User: What surface does this 81-residue minibinder cover on its target, a YwqK family antitoxin from Fusobacterium hwasookii?

The target sequence: MYYPSGKLQSVANFKHGVLDGLQKDYTEDGKLLRELPFKYNQVNGLAKFYNEQTGKLEYETVYVDNMREGLSKKYYPSGKLLSEVIFKKDKEEGILKAYYESGKPQGEIPYKNGLIHGTVKRYDETGKVVEQVTYKDGKEVK

The starting binder: MINLEEEMKNLLKKIIRKRPLSPSGSEEFDKEIKEIKEELKEELKKKNKMSDSLLDIFLLAFEGDIIDYIIFYRIKRKYEQ

Predicted complex (target, then binder):
């Protein structure tokens, strides 16, 4: 698939008439934007998303049959880890951890079956908890 | 009634349905995500008493859902045409 300028926009792989293999999408000036692994028209494997300004990995997540399953990570433009969370069948499970670019904790969001469940915490850059709110099944507890 | 995650997903769907399609491989894709996040933030502030910093953490967590929805919506439409 091509941009109106005639420049390459995306490359997809097909087997027996279905998407099978790696799909790559590009900026108009030729930088890789993302890689989507397909099997039988479904995203299956590690999907990667790149920052169009720096060319560095910005987001990666594992898919099984079009559903997020496993570790998902987001990165700062510098390449430092910004956040991580585990998915199970497209639903967050466990604690989403977010970080300052320094690597210090920025926040924690506890999930159960895709709903915030537990105490959400926000930290300042010195490591002090400066805000916290408790949720049960996605609703704030007061 | 509606939990925060369901509310955010409903708002996301509403916001995306109003927006014109762009190619997934364009510079405008990152701009669209940024604009969708800002619109979502403003709608959530109207409905919830949250600090901006707490809301930013929730939006950071939700960005994966935004990307996922846009990718599958626009990829599906691209290959169905």

Advisor: It covers a broad face of strands and loops, where aromatic and aliphatic side chains lie among charged ones. The binder's third helix runs across it, with more contacts from its N-terminus and the region around its second helix. All structures and binding effects here are computed, not measured.

User: The first round puts leucine in place of the binder's Ala61. What happens?

Advisor: Ala61, in the third helix, only grazes the target's Leu96, Ile109 and Tyr111. The swap is expected to reduce affinity sharply. No reliable pose emerges, but leucine may be too bulky here.

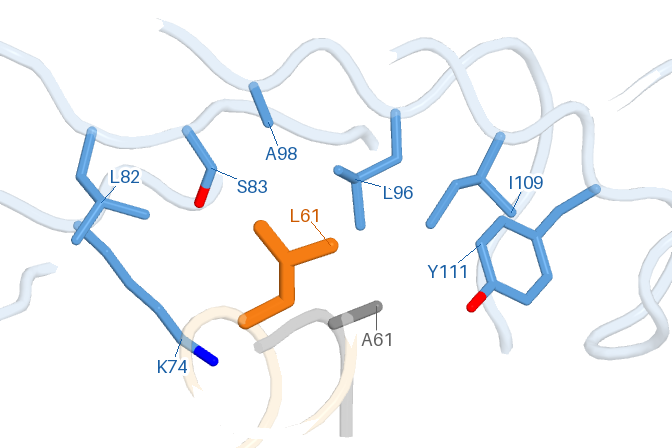
Leucine in place of Ala61 near target Leu96, Ile109 and Tyr111, with the old side chain gray, the new one orange and target residues blue. Throughout, dashed lines are the polar contacts of just the one model drawn; only those that persist from model to model count as bonds in the text.

User: What about arginine in place of Glu5, in the first helix?

Advisor: Glu5 rests against the target's Leu115 and Ile116 and hydrogen-bonds to the latter's backbone. Predicted affinity is lower with arginine. The pose is uncertain, though arginine plausibly cannot accept that hydrogen bond.

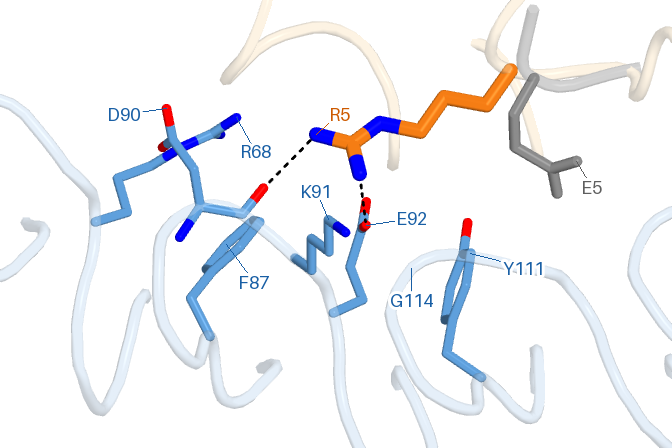
Arginine in place of Glu5, with target Glu92, Tyr111 and Gly114.

User: And glutamine in place of Phe58, with asparagine in place of Asp65?

Advisor: In the third helix, Phe58 nestles among target Ile109, Ile116, Val120 and Tyr135, while Asp65 forms a salt bridge with target Arg68. This design ranks far lower and has no dependable pose. Losing either hydrophobic packing or the charge pair could be responsible.

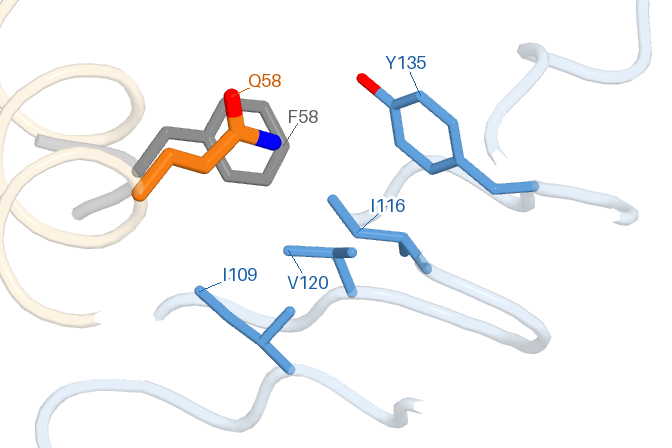
Glutamine in place of Phe58, with target Ile109, Ile116, Val120 and Tyr135.

User: Next comes aspartate in place of Glu5, with histidine in place of Glu63.

Advisor: Glu5 bonds to the target's backbone, and Glu63, in the third helix, pairs with target Lys74. The variant is predicted to bind much more weakly. Its placement is unresolved; shorter reach at one site or lost charge at the other might explain it.

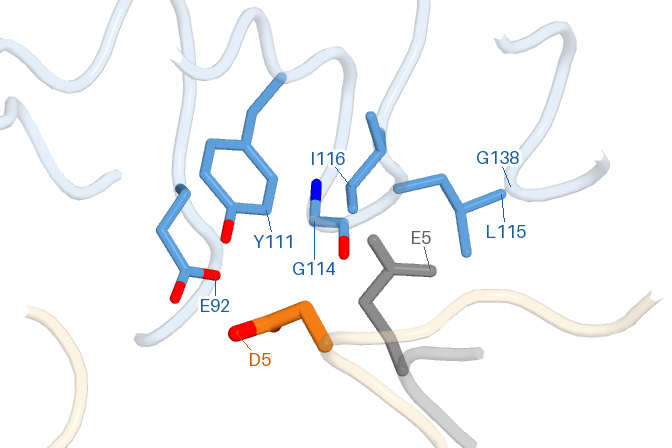
Aspartate in place of Glu5, with target Leu115 and Ile116.

User: How does isoleucine in place of Met50 fare?

Advisor: Met50, in the loop before the third helix, just brushes target Tyr135. Predicted affinity is much higher, and this becomes the running best. Isoleucine makes equally little contact. Elsewhere, binder Ile71 and Lys76 gain packing while Lys78 and Tyr79 lose hydrogen bonds, so the contacts do not readily explain the gain.

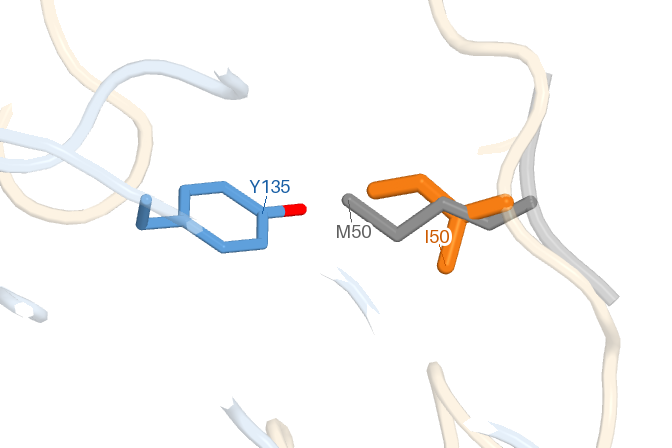
Isoleucine in place of Met50, with target Tyr135.

User: What of leucine in place of both Ile57 and Ile75, in the third helix?

Advisor: Ile57 lies against target Gln106, Ile109 and Arg122, and Ile75 against target Arg34. The pair is expected to enhance affinity and is carried forward. Leu57 meets target Gly107 and Ile109, and Leu75 reaches target Leu36 and Phe38. Better hydrophobic fit or leucine's helix preference may contribute, though neither swap is isolated.

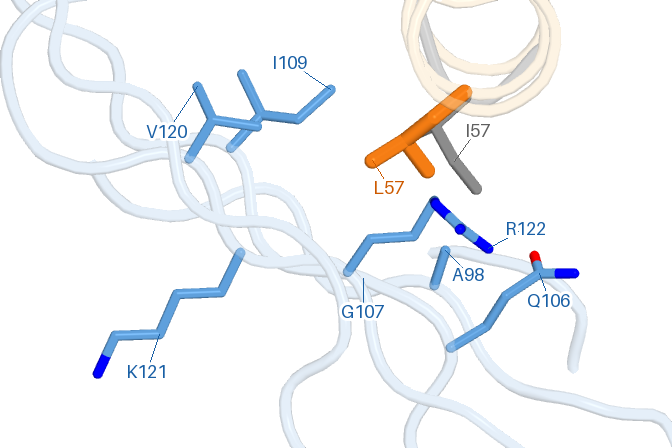
Leucine in place of Ile57, with target Gln106, Gly107, Ile109 and Arg122.

User: Then glutamine in place of Ile67, and glycine in place of Phe72?

Advisor: Both sit in the third helix, Ile67 on target Phe49 and Tyr59, Phe72 on target Val43, Tyr63 and Asn66. Together the swaps are expected to hurt greatly. The pose shifts, Gln67 hydrogen-bonds to target Glu58, and Gly72 holds no stable contact. The polar bond probably cannot repay the lost packing.

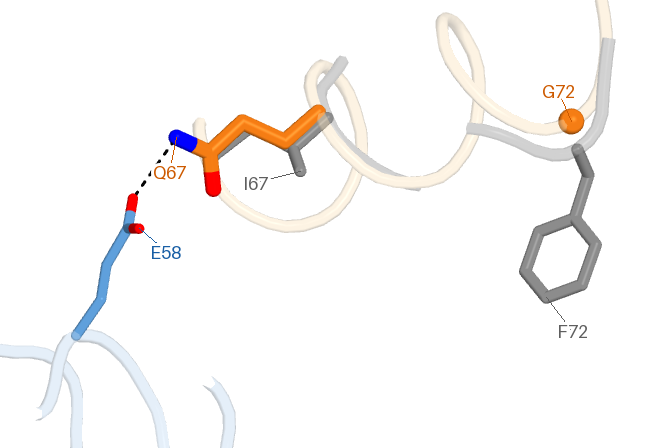
Glutamine in place of Ile67 and glycine in place of Phe72 near target Glu58, with the old binder laid onto the new pose.

User: How about glycine in place of Ser24 and leucine in place of Gly25?

Advisor: These loop residues skim the target, Ser24 at Tyr3 and Gln9, Gly25 at Arg34. Predicted affinity is about the same, so the running best stays. Gly24 has no lasting contact, while Leu25 adds packing and a backbone hydrogen bond to target Arg34. Binder Glu28 loses a hydrogen bond, perhaps offsetting the additions.

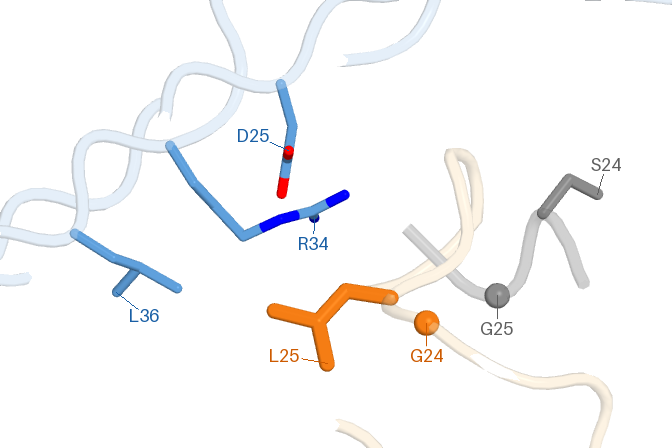
Leucine in place of Gly25 and glycine in place of Ser24 near target Arg34, with the old binder laid onto the new pose.

User: And glutamine in place of Met1, with asparagine in place of Asp30?

Advisor: Met1's backbone bonds to target Lys139. Asp30, in the second helix, touches target Glu52 and shares its charge, as it does nearby Glu58's. The design ranks about level. Gln1 keeps the backbone bond, which needs no particular side chain. Asn30 bonds to target Glu58 but leaves Glu52, possibly an even trade.

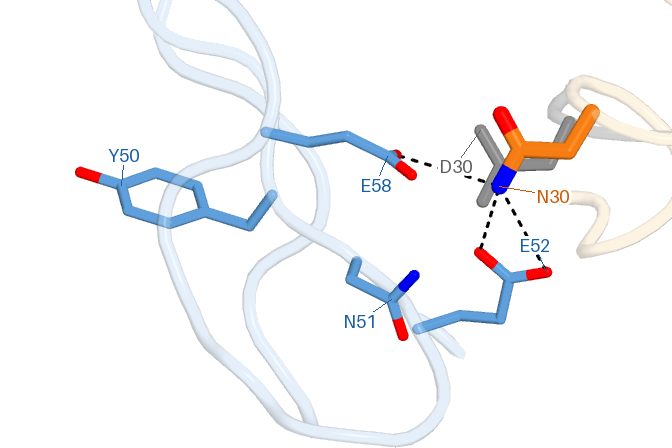
Asparagine in place of Asp30, with target Glu52 and Glu58.

User: What does isoleucine in place of Phe72 do?

Advisor: Phe72 spans target Val43, Tyr63 and Asn66. With isoleucine, the binder is predicted to bind more weakly. Only the Asn66 contact survives, suggesting that this patch needs the broad ring as well as hydrophobicity.

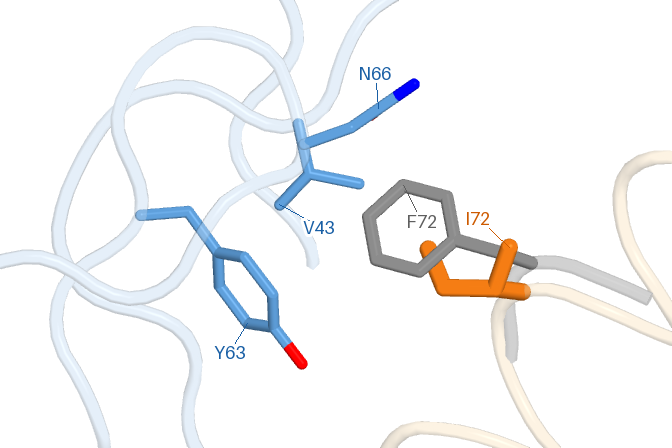
Isoleucine in place of Phe72, with target Val43, Tyr63 and Asn66.

User: Now lysine in place of Ser24, and isoleucine in place of Leu54?

Advisor: Ser24 hardly engages the target, while Leu54, early in the third helix, leans on target Glu131 and Val133. Predicted affinity is far lower. Lys24 finds no steady partner and Ile54 loses Val133. Branching near the backbone may fit poorly, but the lysine could also be responsible.

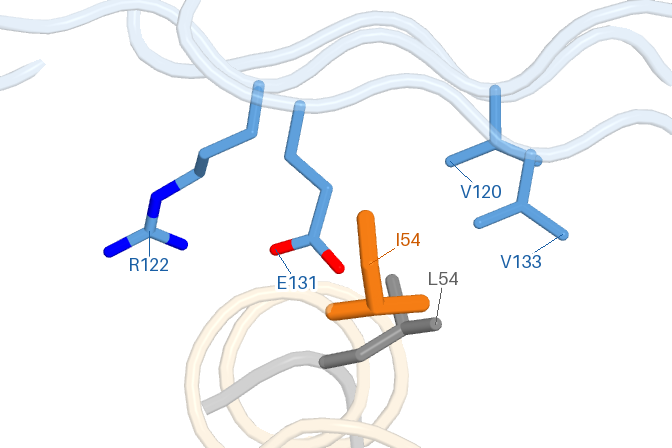
Isoleucine in place of Leu54, with target Glu131 and Val133.

User: What about tryptophan in place of Phe58, with aspartate in place of Glu63?

Advisor: Phe58 fills the hydrophobic patch around target Ile109, and Glu63 reaches target Lys74. These swaps are expected to reduce affinity greatly, and no trustworthy pose results. The larger ring may crowd the patch, or the shorter acid may fall short.

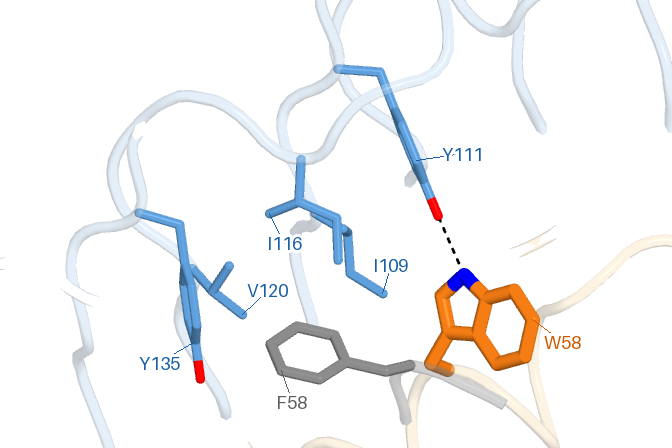
Tryptophan in place of Phe58, with target Ile109, Ile116, Val120 and Tyr135.

User: And lysine in place of Ile71, with histidine in place of Phe72?

Advisor: Ile71 sits on target Phe49, and Phe72 on the patch around target Tyr63. The variant ranks much lower. The binder shifts and neither new residue keeps a stable contact, probably because polar groups suit these largely hydrophobic sites poorly.

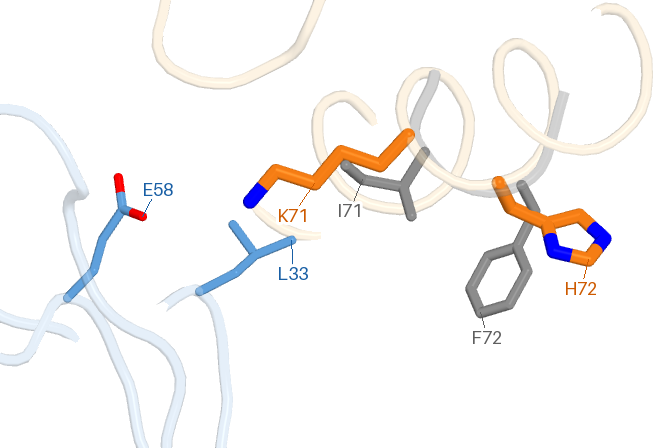
Histidine in place of Phe72 and lysine in place of Ile71 near target Leu33 and Glu58, with the old binder laid onto the new pose.

User: How do aspartate in place of Glu28 and glutamate in place of Asp30 compare?

Advisor: Both original residues, around the start of the second helix, make backbone hydrogen bonds to target Glu52. Predicted affinity is essentially unchanged. Asp28 lies against target Glu52 and Glu30 near target Glu58, so acids still face acids, which may be why little changes.

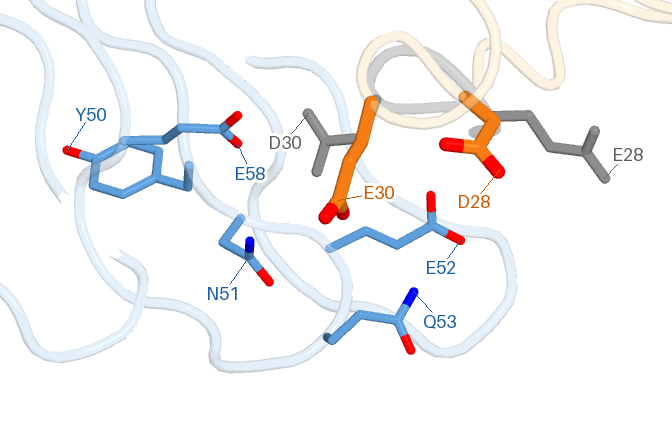
Glutamate in place of Asp30 and aspartate in place of Glu28, with target Glu52 and Glu58.

User: Then serine in place of Asn3, and leucine in place of Ile71?

Advisor: Asn3, near the N-terminus, touches target Gly138, and Ile71 touches target Phe49. This design is predicted to bind more tightly and becomes the running best. Ser3 keeps its contact, Leu71 moves onto target Leu36, and binder Lys78 gains a salt bridge with target Asp25. The helix may sit better, though neither swap can be credited alone.

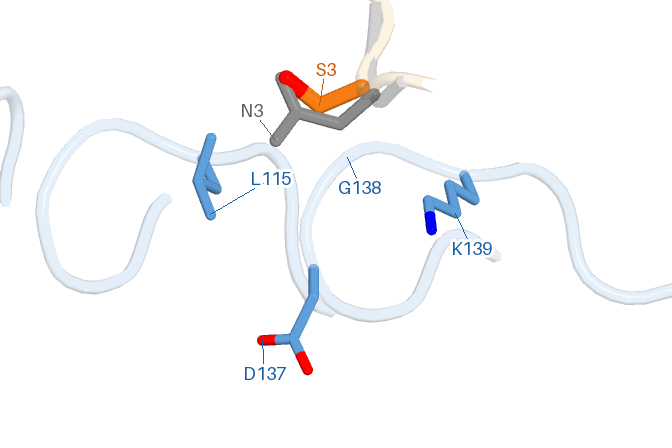
Serine in place of Asn3, with target Gly138 and Lys139.

User: What happens with lysine in place of Glu63?

Advisor: Glu63 forms a salt bridge with target Lys74. Reversing its charge is expected to hurt. Lys63 pairs with target Glu58 but still lies against Lys74, where repulsion may outweigh the new bridge.

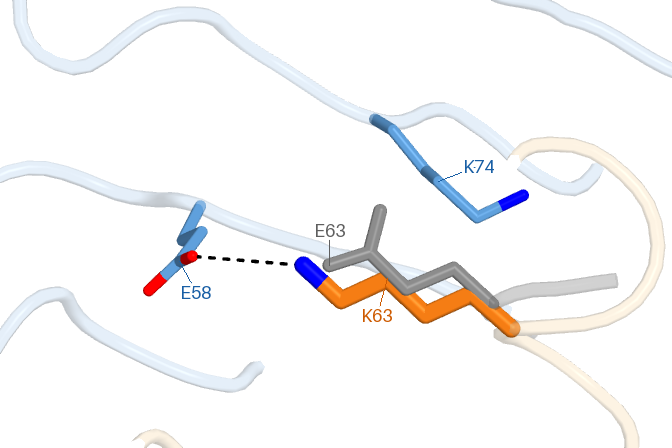
Lysine in place of Glu63, with target Glu58 and Lys74.

User: And serine in place of Asp68, with glutamine in place of Arg74?

Advisor: In the third helix, Asp68 bonds to target Tyr63 and pairs with target Arg68, near target Asp90. Binder Arg74 is close to target Arg34. The design ranks about the same. Ser68 keeps the Tyr63 bond, and Gln74 hydrogen-bonds to Arg34. Relieved repulsion may balance the lost salt bridge.

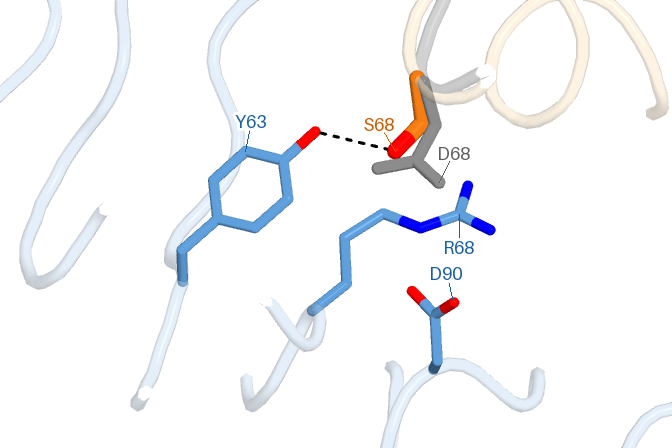
Serine in place of Asp68, with target Tyr63, Arg68 and Asp90.

User: What about valine in place of Ser26, with asparagine in place of Asp30?

Advisor: Loop residue Ser26 grazes target Tyr3, and Asp30 sits near target Glu58. No clear change in affinity is predicted. Val26 touches target Tyr3, Gln9, Asp25 and Leu33, while Asn30 bonds to target Glu52 and Glu58. Extra contacts in this region seem to be worth little.

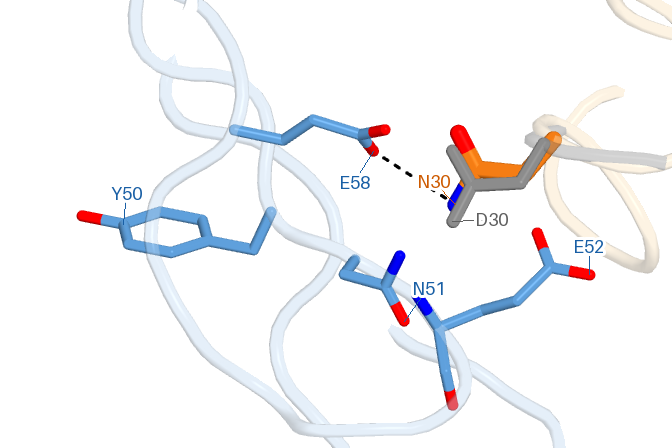
Asparagine in place of Asp30, with target Glu52 and Glu58.

User: And aspartate in place of Ile2, with serine in place of Leu4?

Advisor: Ile2 only brushes target Lys139, while Leu4, in the first helix, makes a backbone hydrogen bond with target Gly138. Predicted affinity is lower. Asp2 adds little, Ser4 touches Gly138 without that bond, and binder Met1, Ser3 and Glu5 lose contacts. The N-terminus appears to loosen.

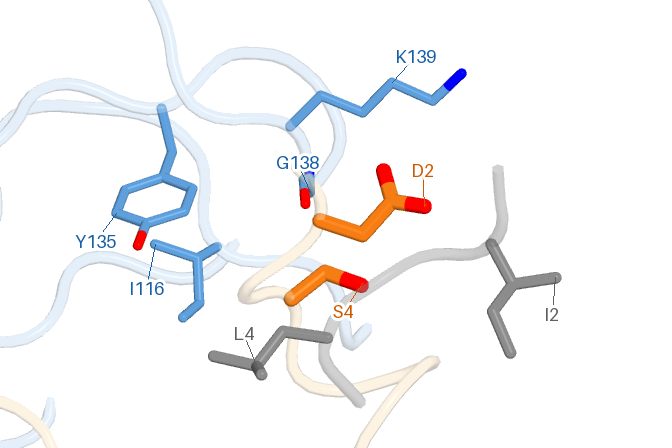
Serine in place of Leu4 and aspartate in place of Ile2, with target Gly138 and Lys139.

User: Which design is best overall?

Advisor: The one carrying Ser3, Ile50, Leu57, Leu71 and Leu75. It ranks far higher than the start, with a confidently predicted interface.

Its sequence: MISLEEEMKNLLKKIIRKRPLSPSGSEEFDKEIKEIKEELKEELKKKNKISDSLLDLFLLAFEGDIIDYILFYRLKRKYEQ

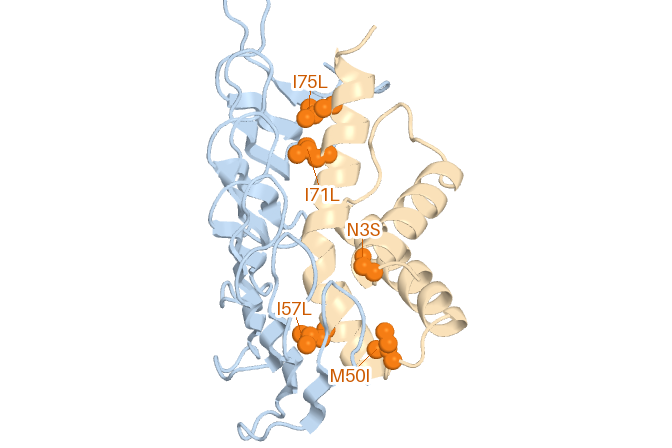
The final complex, with the target pale blue, the binder pale orange and side chains that differ from the start as orange spheres.

User: So what does this target want from a binder?

Advisor: The predictions favor a long helix with closely fitted hydrophobic side chains: phenylalanine at binder positions 58 and 72, leucine at 54, 57, 71 and 75, isoleucine at 67 and a small residue at 61. Of these, only 61 and 72 are changed alone, so the others are less certain.

They also favor binder Glu63 facing target Lys74, binder Glu5 and the N-terminal backbone bonding to the target's loops, and isoleucine at binder position 50, for unclear reasons. Extra contacts from binder positions 24 to 30 bring no predicted gain. Avoid bulk at 61, positive charge at 5 or 63, a smaller side chain at 72, and polar replacements along the helix's hydrophobic face.